Target, a metal-sensitive transcriptional regulator from Bacillota: MAQVNEANRKEIINRLRTVQGHLNGIEKMVIEGRECEDIMHQLTAIRAAVDKLTVKMAEHYLVSCHLAGMNEGENPEDAFRKAIQFILKLNR

Starting antibody Fv, with heavy and light chains each numbered sequentially: VH: EVQLQESGPSLVKPSQTLSLTCSVTGDSVTSQIWSWIRKFPGNKLEYMGYIAKNGSTDYHPSLKSRISITRDTSKNQHYLQLSSVTTEDTATYYCANSSGKYWGEGTLVTVSA VL: DIVLTQSPATLSVTPGDSVSLSCRASQSIEKLLHWYQQKSHESPRLLIKYASTLESGIPSRFSGSGSGTDFTLSINSVETEDFGMYFCQQALSLQYTFGGGTKLEIK

A model of the two together, with the target as the first chain:
């Protein structure tokens, strides 16, 4: 079971809430008729923020899969390889 | 060329309402998003809020209970009202467009008994 | 609120020196940061948009870099007209906030 300690969970939630607030701001910008170039800058920043969050979640997943494999007596190298393949499949 | 000019009283008593006018020339007051920014003694800048092209407004949360930004399309002006002022509201007040390209000259408002 | 911390508070230099001014954000704002200059008795002047895009009419000796939380304004070969205050502003939130400023002054 992948568990995120309290500090890491709080960080992930804070990042998610920032993205939510940012999206609400972009909706306001569209309604208010802000320049398209400015809105595109905002959208690019959200995409980058989500990408960074995905990387952070992938790091957690890798550690959790390694530990779970060790607890089940699986070859640690095989557990690690499975986790990497999953992450690579998501980025395709 | 777009030009902005602030006007209003330079001295306001505590508990009164500060009222400032921004006169816009070279563009329509409905053609851009107009903002109010103030600069405190000690060079601290605070973004106060804006009025959008469609007339909707949004304000800094710390000011939301006492600020109002409005406009008059026939006079091509927009206005700042800040109620219940204290000496901590002493600042130079600027109007600007939302992109930060055009700024007024600023007007110093002192709040003093 | 997103807090922007500028350092140093004051930077004393001789014309011709090259300098860097720092702005650090309390959370990632990606590249959504603008830089302003304010000379004595003048209104603020937009220098750089979105961390690194030079505003039209601004001399090429000004440049900006950074992303996330750490941002830098660089002035290559400071001229006498460059002395004054420099402010960063975050644009991630429509509740815009400014840094405390860096005063660039003559030695």
């Amino acid at each position: 079971m992948a568990q995120v300690n309290e500090a890491n969970r709080k960080e992930i939630i804070n990042r998610l809430r920032t993205v939510q607030g940012h999206l609400n701001g972009i909706e306001k910008m569209v309604i208010e008729g802000r320049e398209c170039e400015d809105i595109m800058h905002q959208l690019t920043a959200i995409r980058a923020a989500v990408d960074k969050l995905t990387v952070k979640m992938a790091e957690h997943y890798l550690v959790s899969c390694h530990l779970a494999g060790m607890n089940e007596g699986e070859n640690p190298e095989d557990a690690f390889r499975k986790a990497i393949q999953f992450i690579l499949k998501l980025n395709r | 060329e777009v030009q902005l000019q602030e006007s209003g009283p330079s001295l306001v008593k505590p508990s009164q309402t500060l009222s400032l006018t921004c006169s816009v020339t070279g563009d329509s007051v409905t053609s851009q998003i107009w903002s109010w920014i103030r600069k405190f003694p000690g060079n601290k800048l605070e973004y106060m809020g804006y009025i959008a092209k469609n007339g909707s407004t949004d304000y800094h949360p710390s000011l939301k209970s006492r600020i109002s930004i409005t406009r008059d399309t026939s006079k091509n002006q927009h206005y700042l009202q800040l109620s219940s002022v204290t000496t901590e509201d002493t600042a130079t007040y600027y109007c600007a467009n939302s992109s930060g390209k055009y700024w007024g000259e600023g007007t110093l408002v002192t709040v003093s008994a | 609120d997103i807090v922007l911390t500028q350092s140093p508070a004051t930077l004393s230099v001789t014309p011709g020196d090259s300098v860097s001014l720092s702005c650090r954000a309390s959370q990632s704002i990606e590249k959504l940061l603008h830089w302003y200059q304010q000379k004595s008795h003048e209104s603020p002047r937009l220098l750089i948009k979105y961390a690194s895009t030079l505003e039209s009419g601004i001399p090429s000796r000004f440049s900006g870099s950074g992303s996330g939380t750490d941002f830098t304004l660089s002035i290559n070969s400071v001229e006498t007209e460059d002395f004054g205050m420099y402010f960063c502003q975050q644009a991630l939130s429509l509740q815009y906030t400014f840094g405390g400023g860096t005063k660039l002054e003559i030695k």

The structures and binding outcomes described here all come from computational prediction, not measurement.

## Round 1

The interaction between the target and the heavy Lys53→Ser/Asp58→Trp variant is predicted to suffer relative to the starting design, which remains the incumbent. In that design, heavy Lys53 hydrogen-bonds to the backbone of target Gly33, and heavy Asp58 forms a salt bridge with target Lys28. Serine has less reach and tryptophan no charge, but the variant cannot be placed reliably, so its contacts are unknown.

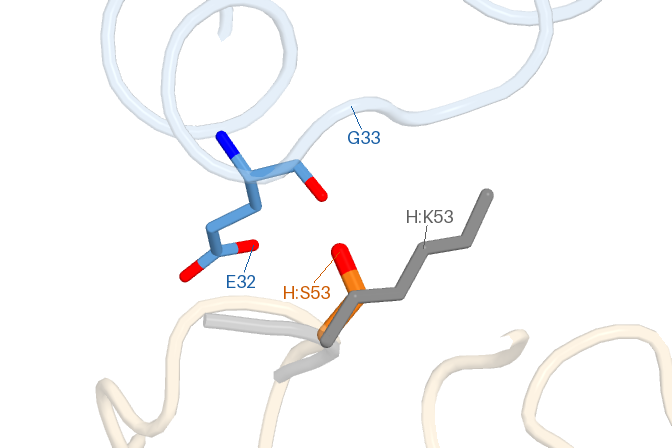
Heavy Lys53→Ser overlaid on the earlier pose near target Glu32 and Gly33, with the old side chain gray, the new one orange and target residues blue. The close-ups each come from a single predicted structure, whose polar contacts are dashed; the text counts only contacts that most of the models share.

## Round 2

One would expect the heavy Ala52→Tyr/Asp58→Glu variant to bind much more weakly than the incumbent. No dependable pose emerges. Glutamate retains the charge that pairs with target Lys28, whereas tyrosine adds a large ring where heavy Ala52 rests against target Glu32. Crowding is plausible, though neither swap is tested alone.

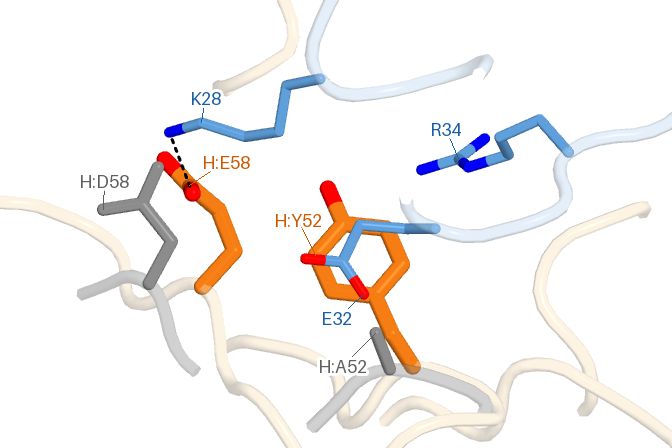
Heavy Ala52→Tyr/Asp58→Glu with target Lys28, Glu32 and Arg34.

## Round 3

Grafting heavy Asn54→Arg/Asp58→Gly onto the incumbent loosens its predicted grip. Heavy Arg54, like the asparagine, only grazes target Ile31, and glycine gives up the salt bridge to target Lys28. Light Tyr50 gains packing against target Asp38, while light Glu30 slips off target Ala49. The lost charge pair may matter because little replaces it.

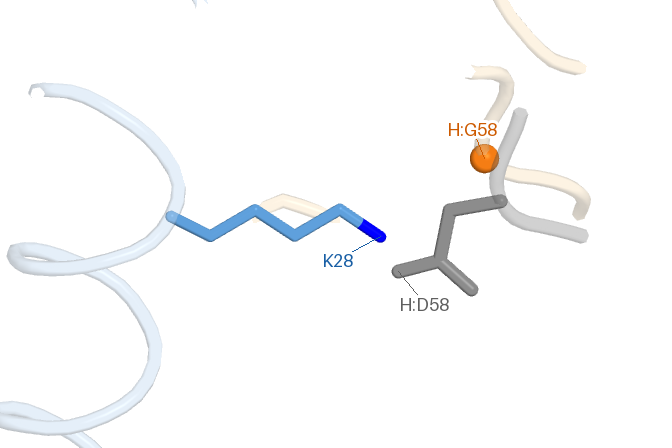
Heavy Asp58→Gly beside target Lys28.

## Round 4

With heavy Asn54→Tyr and light Gln27→Trp/Glu30→Met/Tyr96→Val, the modelled interaction suffers, and the pose is uncertain. Heavy Asn54 and light Gln27 are peripheral in the incumbent. Light Glu30, however, lies along target Ala45, Ala48 and Ala49 and pairs with Lys52, and light Tyr96 hydrogen-bonds to target Arg34. Methionine and valine lack the polar groups for these bonds, a possible reason for the decline.

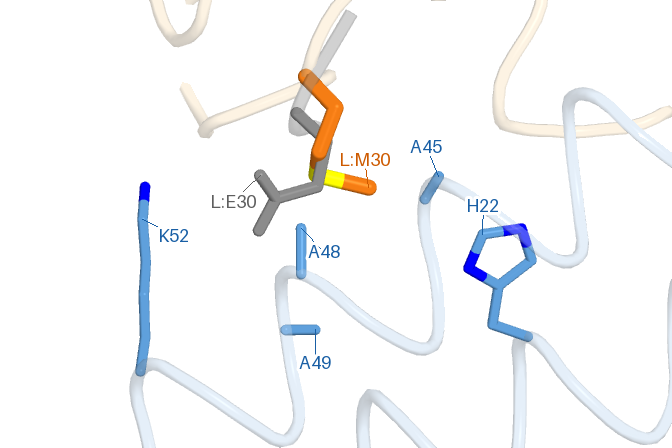
Light Glu30→Met with target His22, Ala45, Ala48, Ala49 and Lys52.

## Round 5

The variant carrying heavy Gln32→Arg and light Leu92→His is expected to bind more tightly, and it becomes the incumbent. Light His92 keeps the leucine's packing against target His22 and adds a hydrogen bond to it, as an imidazole ring can. Heavy position 32 makes no stable target contact before or after. The histidine is therefore the likelier contributor, although an indirect effect of the arginine cannot be excluded.

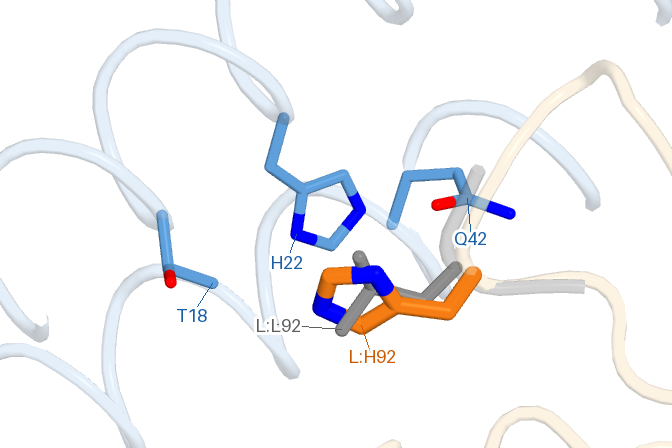
Light Leu92→His with target Thr18, His22 and Gln42.

## Round 6

Adding light Ser28→Trp/Leu94→Tyr to the incumbent weakens its computed hold. Light Trp28 leans on target Lys52, which the serine hardly reached, but the salt bridge from light Glu30 to that lysine disappears. Light Tyr94 still covers target Gly25 and Lys28 but loses Met29. The new packing apparently does not repay the loss of a charge pair and a hydrophobic contact.

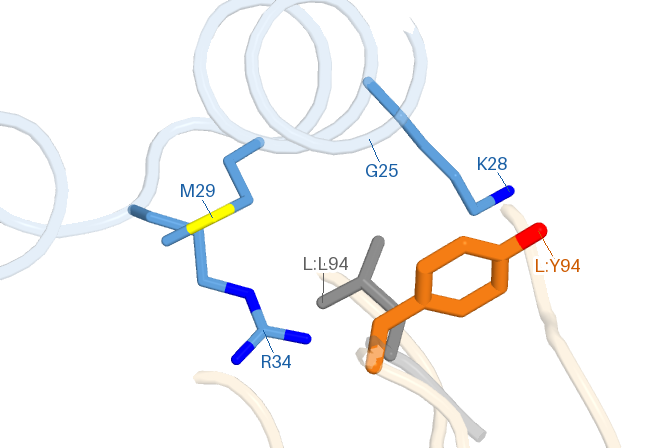
Light Leu94→Tyr with target Gly25, Lys28, Met29 and Arg34.

## Round 7

The predicted interaction suffers badly with heavy Ala52→Tyr/Asn54→Gly and light Tyr50→His/Tyr96→Trp. The variant has no trustworthy pose. In the incumbent, light Tyr50 hydrogen-bonds to target Asp38 and lies against His41, while light Tyr96 bonds to target Arg34. Both replacements are aromatic but lack the hydroxyl, and a ring at heavy position 52 may again crowd target Glu32.

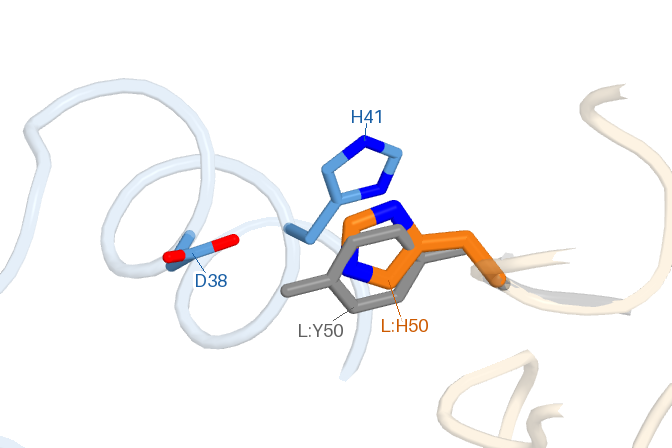
Light Tyr50→His overlaid on the earlier pose, with target Asp38 and His41.

## Round 8

One would expect far weaker binding from heavy Ile33→Leu/Ser56→Thr/Ser98→Val with light Tyr50→Phe. The swaps look mild, yet the complex cannot be modelled with confidence. Phenylalanine lacks the hydroxyl suited to target Asp38. Heavy Leu33 and Val98 reshape the surface facing target Arg34 without offering it a polar partner, and heavy Thr56 adds a branch near target Glu32. Their separate effects are unresolved.

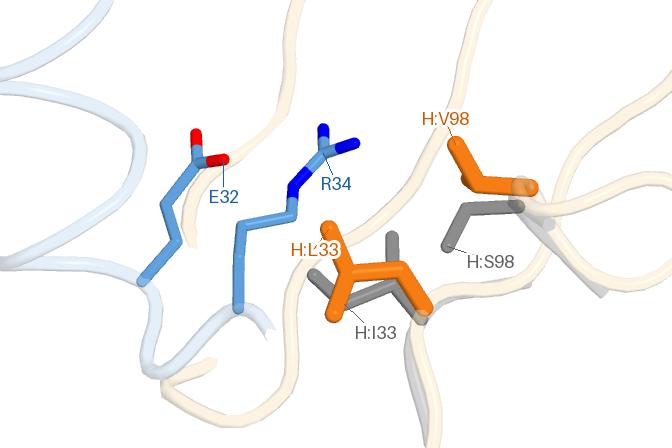
Heavy Ile33→Leu/Ser98→Val overlaid on the earlier pose, with target Glu32 and Arg34.

## Round 9

Grafting heavy Lys53→Leu/Ser98→Tyr and light Glu30→Asp/Leu94→Ala onto the incumbent greatly loosens its predicted grip and leaves no credible pose. Heavy Lys53 in the incumbent bonds to the backbone of target Gly33 and pairs with Glu35, which a leucine side chain cannot do. The light-chain swaps shorten the side chains that reach target Lys52 and Met29, so several supports may weaken together.

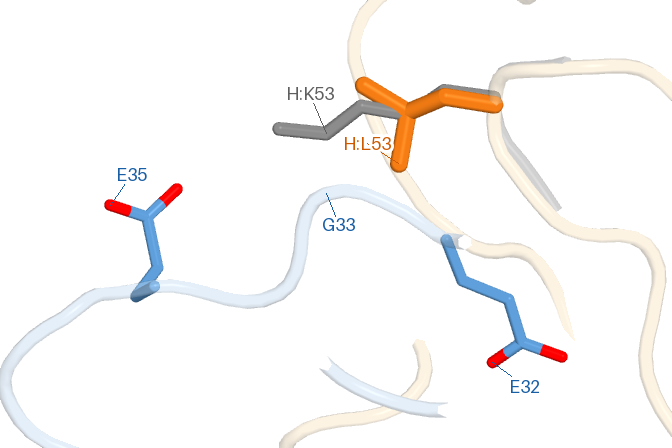
Heavy Lys53→Leu overlaid on the earlier pose, with target Glu32, Gly33 and Glu35.

## Round 10

The interaction is computed to suffer with heavy Ser98→Leu and light Glu30→Asp. Heavy Leu98 settles against target Arg34, and heavy Tyr50 gains a hydrogen bond to that arginine, while heavy Lys53 loses its bond to target Gly33. Light Asp30 keeps target Ala45 but loses Ala49 and the Lys52 salt bridge. Since the charge is unchanged, aspartate seems simply too short.

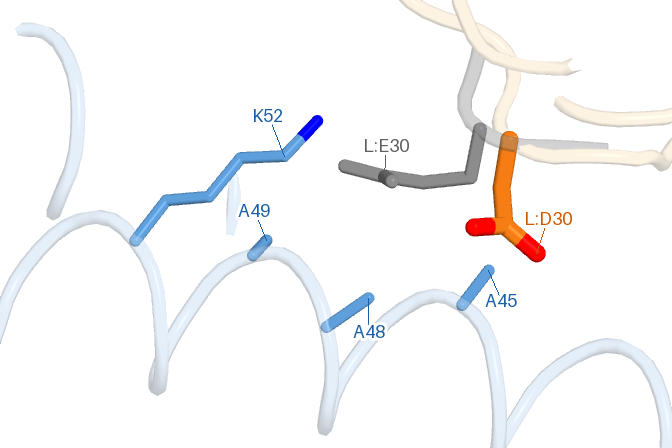
Light Glu30→Asp with target Ala45, Ala48, Ala49 and Lys52.

## Round 11

One would expect heavy Ile33→Thr/Asp58→Gln/Ser98→Asp with light Ala91→Val to bind more tightly, and this variant takes over as incumbent. Heavy Thr33 retains packing on target Arg34 and adds a hydrogen bond, while heavy Asp98 forms a salt bridge with the same arginine. Satisfying its guanidinium group plausibly outweighs placing Asp98 near the like charge of target Asp38. Heavy Gln58 stays against target Lys28 without the salt bridge, so that charge pair is dispensable here. Light Val91 preserves the backbone hydrogen bond to target Gln42. No swap can be credited individually.

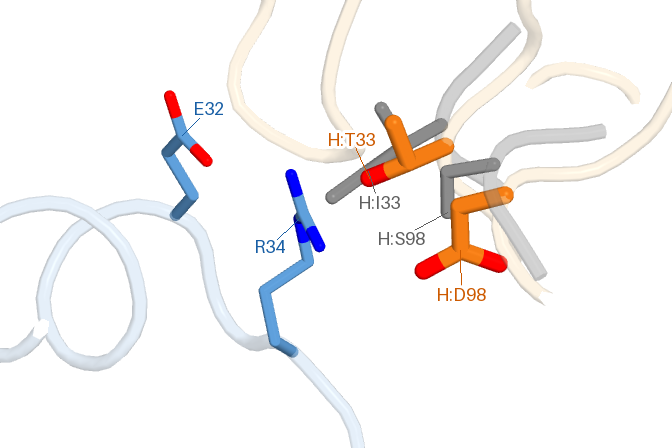
Heavy Ile33→Thr/Ser98→Asp with target Glu32 and Arg34.

## Round 12

Introducing heavy Ala52→Gly/Asp98→Ser and light Val91→Ala/His92→Leu loosens the incumbent's modelled grip. Heavy Gly52 no longer rests on target Glu32, and heavy Ser98 abandons the Arg34 salt bridge. Light Leu92 touches target His22 without hydrogen-bonding, while light Ala91 keeps the backbone bond to target Gln42. Relieving the repulsion from target Asp38 does not appear to offset these losses.

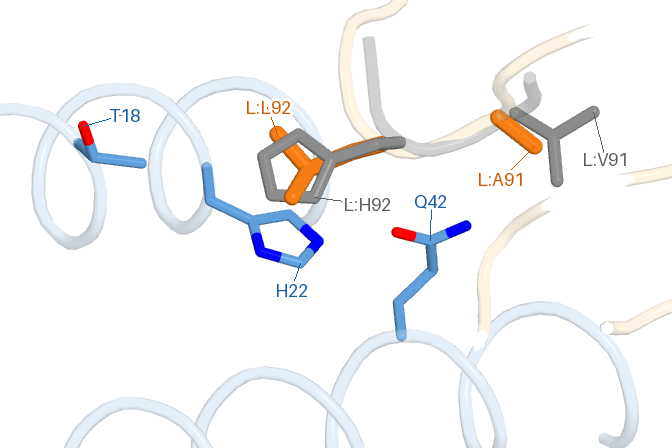
Light His92→Leu/Val91→Ala with target Thr18, His22 and Gln42.

## Round 13

The interaction is predicted to suffer severely with heavy Tyr50→Asp and light Leu32→Tyr/Tyr50→Leu/His92→Asn. No reliable pose is found. Heavy Tyr50 in the incumbent packs against and hydrogen-bonds to target Glu32, which an aspartate would tend to repel. Light Leu32 nestles against target His41, Gln42 and Ala45, where tyrosine may be too large. The remaining swaps remove the rings facing target His41 and His22.

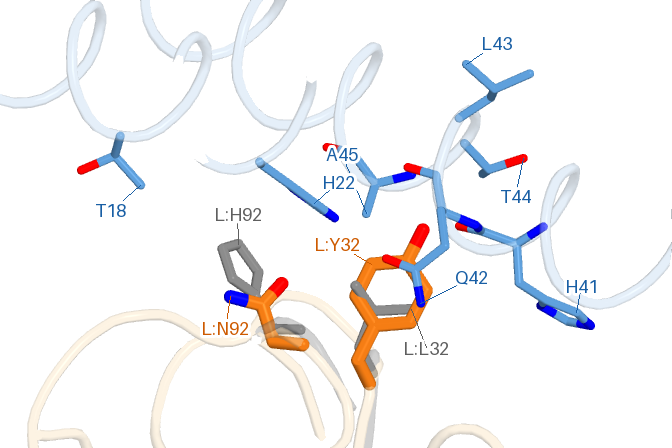
Light Leu32→Tyr/His92→Asn overlaid on the earlier pose, with target His22, His41, Gln42 and Ala45 among the residues drawn.

## Round 14

The light Leu32→Trp/Tyr96→His variant is expected to bind far more weakly than the incumbent. Its placement is uncertain, so any explanation is tentative. Tryptophan may overfill the space against the target helix bearing His41, Gln42 and Ala45, and histidine may fall short of target Arg34.

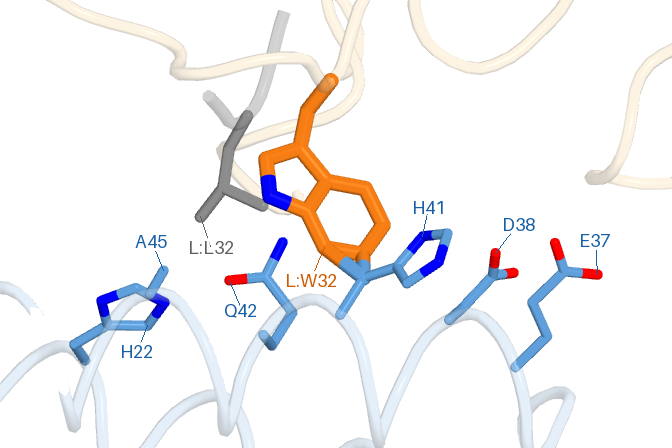
Light Leu32→Trp with target His22, Glu37, Asp38, His41, Gln42 and Ala45.

## Round 15

Grafting heavy Asn54→Arg/Gln58→Asp and light Glu30→Asn/Leu32→Ile onto the incumbent sharply loosens its predicted grip. Heavy Arg54 keeps a bond to the backbone of target Ile31, heavy Asp58 restores the Lys28 salt bridge, and light Ser93 gains contacts with target His22 and Gln42. However, light Asn30 loses target Ala48 and Lys52, and light Ile32 loses target His41 and Ala45. Heavy Thr33 also drops its bond to target Arg34, and light Leu94 leaves target Gly25. Poorer coverage of the helix from His41 to Lys52 is a likely part of the cost.

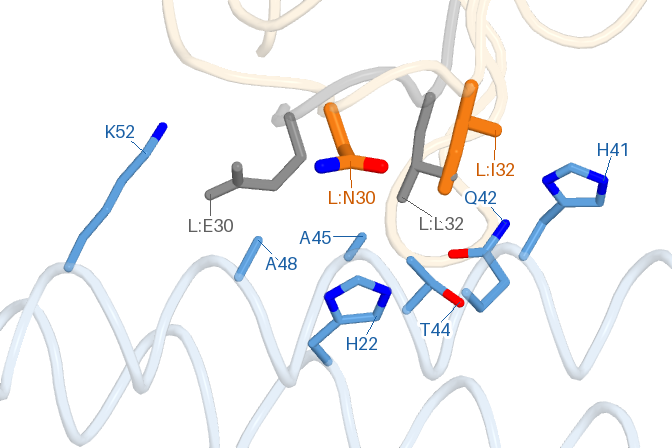
Light Glu30→Asn/Leu32→Ile with target residues including His41, Gln42, Ala45, Ala48 and Lys52.

## Round 16

With heavy Lys53→Arg/Asp98→Tyr and light His92→Leu/Ser93→Thr, the computed interaction suffers. Heavy Arg53 adds a hydrogen bond to the target Gly33 backbone and a salt bridge with Glu35. Heavy Tyr98 spreads over target Arg34, Glu35 and Asp38 and bonds to Asp38, while light Thr93 makes no lasting contact. The Arg34 salt bridge and the His22 hydrogen bond are both lost, suggesting that they may be worth more than the added contacts.

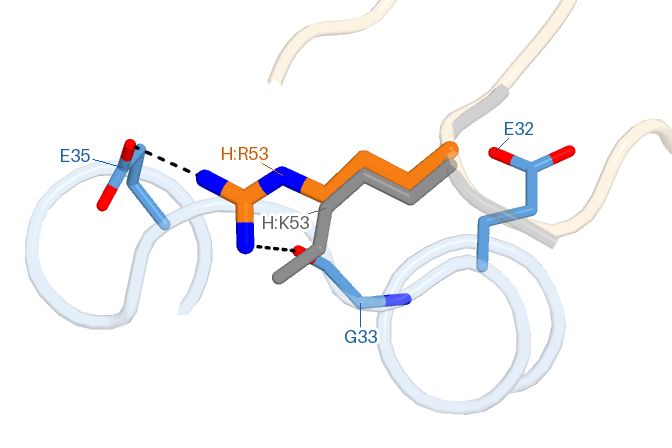
Heavy Lys53→Arg with target Glu32, Gly33 and Glu35.

## Round 17

One would expect heavy Tyr50→Asp/Asp98→Ala with light Leu32→Ile/Leu94→Val to bind much more weakly than the incumbent. The pose is unresolved. The heavy-chain swaps put an acid opposite target Glu32 and remove the one paired with Arg34. The light-chain swaps replace leucines with β-branched residues, which may fit less well against target His41 and Met29.

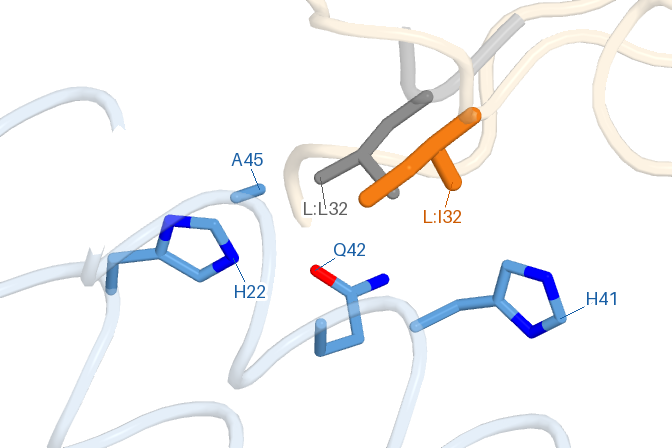
Light Leu32→Ile with target His22, His41, Gln42 and Ala45.

## The resulting design

The best design is the round 11 incumbent, carrying heavy Gln32→Arg/Ile33→Thr/Asp58→Gln/Ser98→Asp and light Ala91→Val/Leu92→His. It is predicted to bind far better than the starting design, with moderate confidence in the modelled interface.

Its sequences are: VH: EVQLQESGPSLVKPSQTLSLTCSVTGDSVTSRTWSWIRKFPGNKLEYMGYIAKNGSTQYHPSLKSRISITRDTSKNQHYLQLSSVTTEDTATYYCANDSGKYWGEGTLVTVSA VL: DIVLTQSPATLSVTPGDSVSLSCRASQSIEKLLHWYQQKSHESPRLLIKYASTLESGIPSRFSGSGSGTDFTLSINSVETEDFGMYFCQQVHSLQYTFGGGTKLEIK

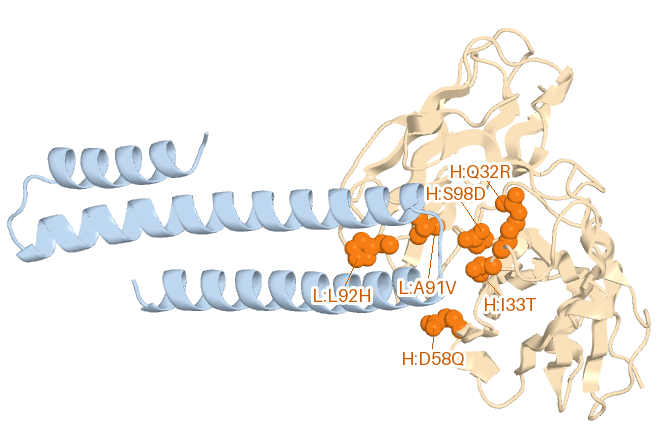
The whole final complex, with the target pale blue, the binder pale orange and side chains that differ from the start as orange spheres.

Because swaps are always combined, preferences at single positions remain inferences. The predictions favor polar partners around target Arg34: threonine at heavy 33, aspartate at heavy 98 and tyrosine at light 96. They also favor histidine at light 92 for target His22, and an acid as long as glutamate at light 30 for target Lys52. Tyrosine suits heavy 50, facing target Glu32, and light 50, facing target Asp38 and His41. Leucine is preferred at light 32, against target His41, Gln42 and Ala45, and at light 94, against target Gly25, Lys28 and Met29. Alanine fits heavy 52, and neutral glutamine suffices at heavy 58.

The predictions disfavor large rings at heavy 52 or light 32, β-branched replacements for the two leucines, an acid opposite target Glu32, and extra packing gained at the expense of the polar bonds to target Arg34, His22 or Lys52.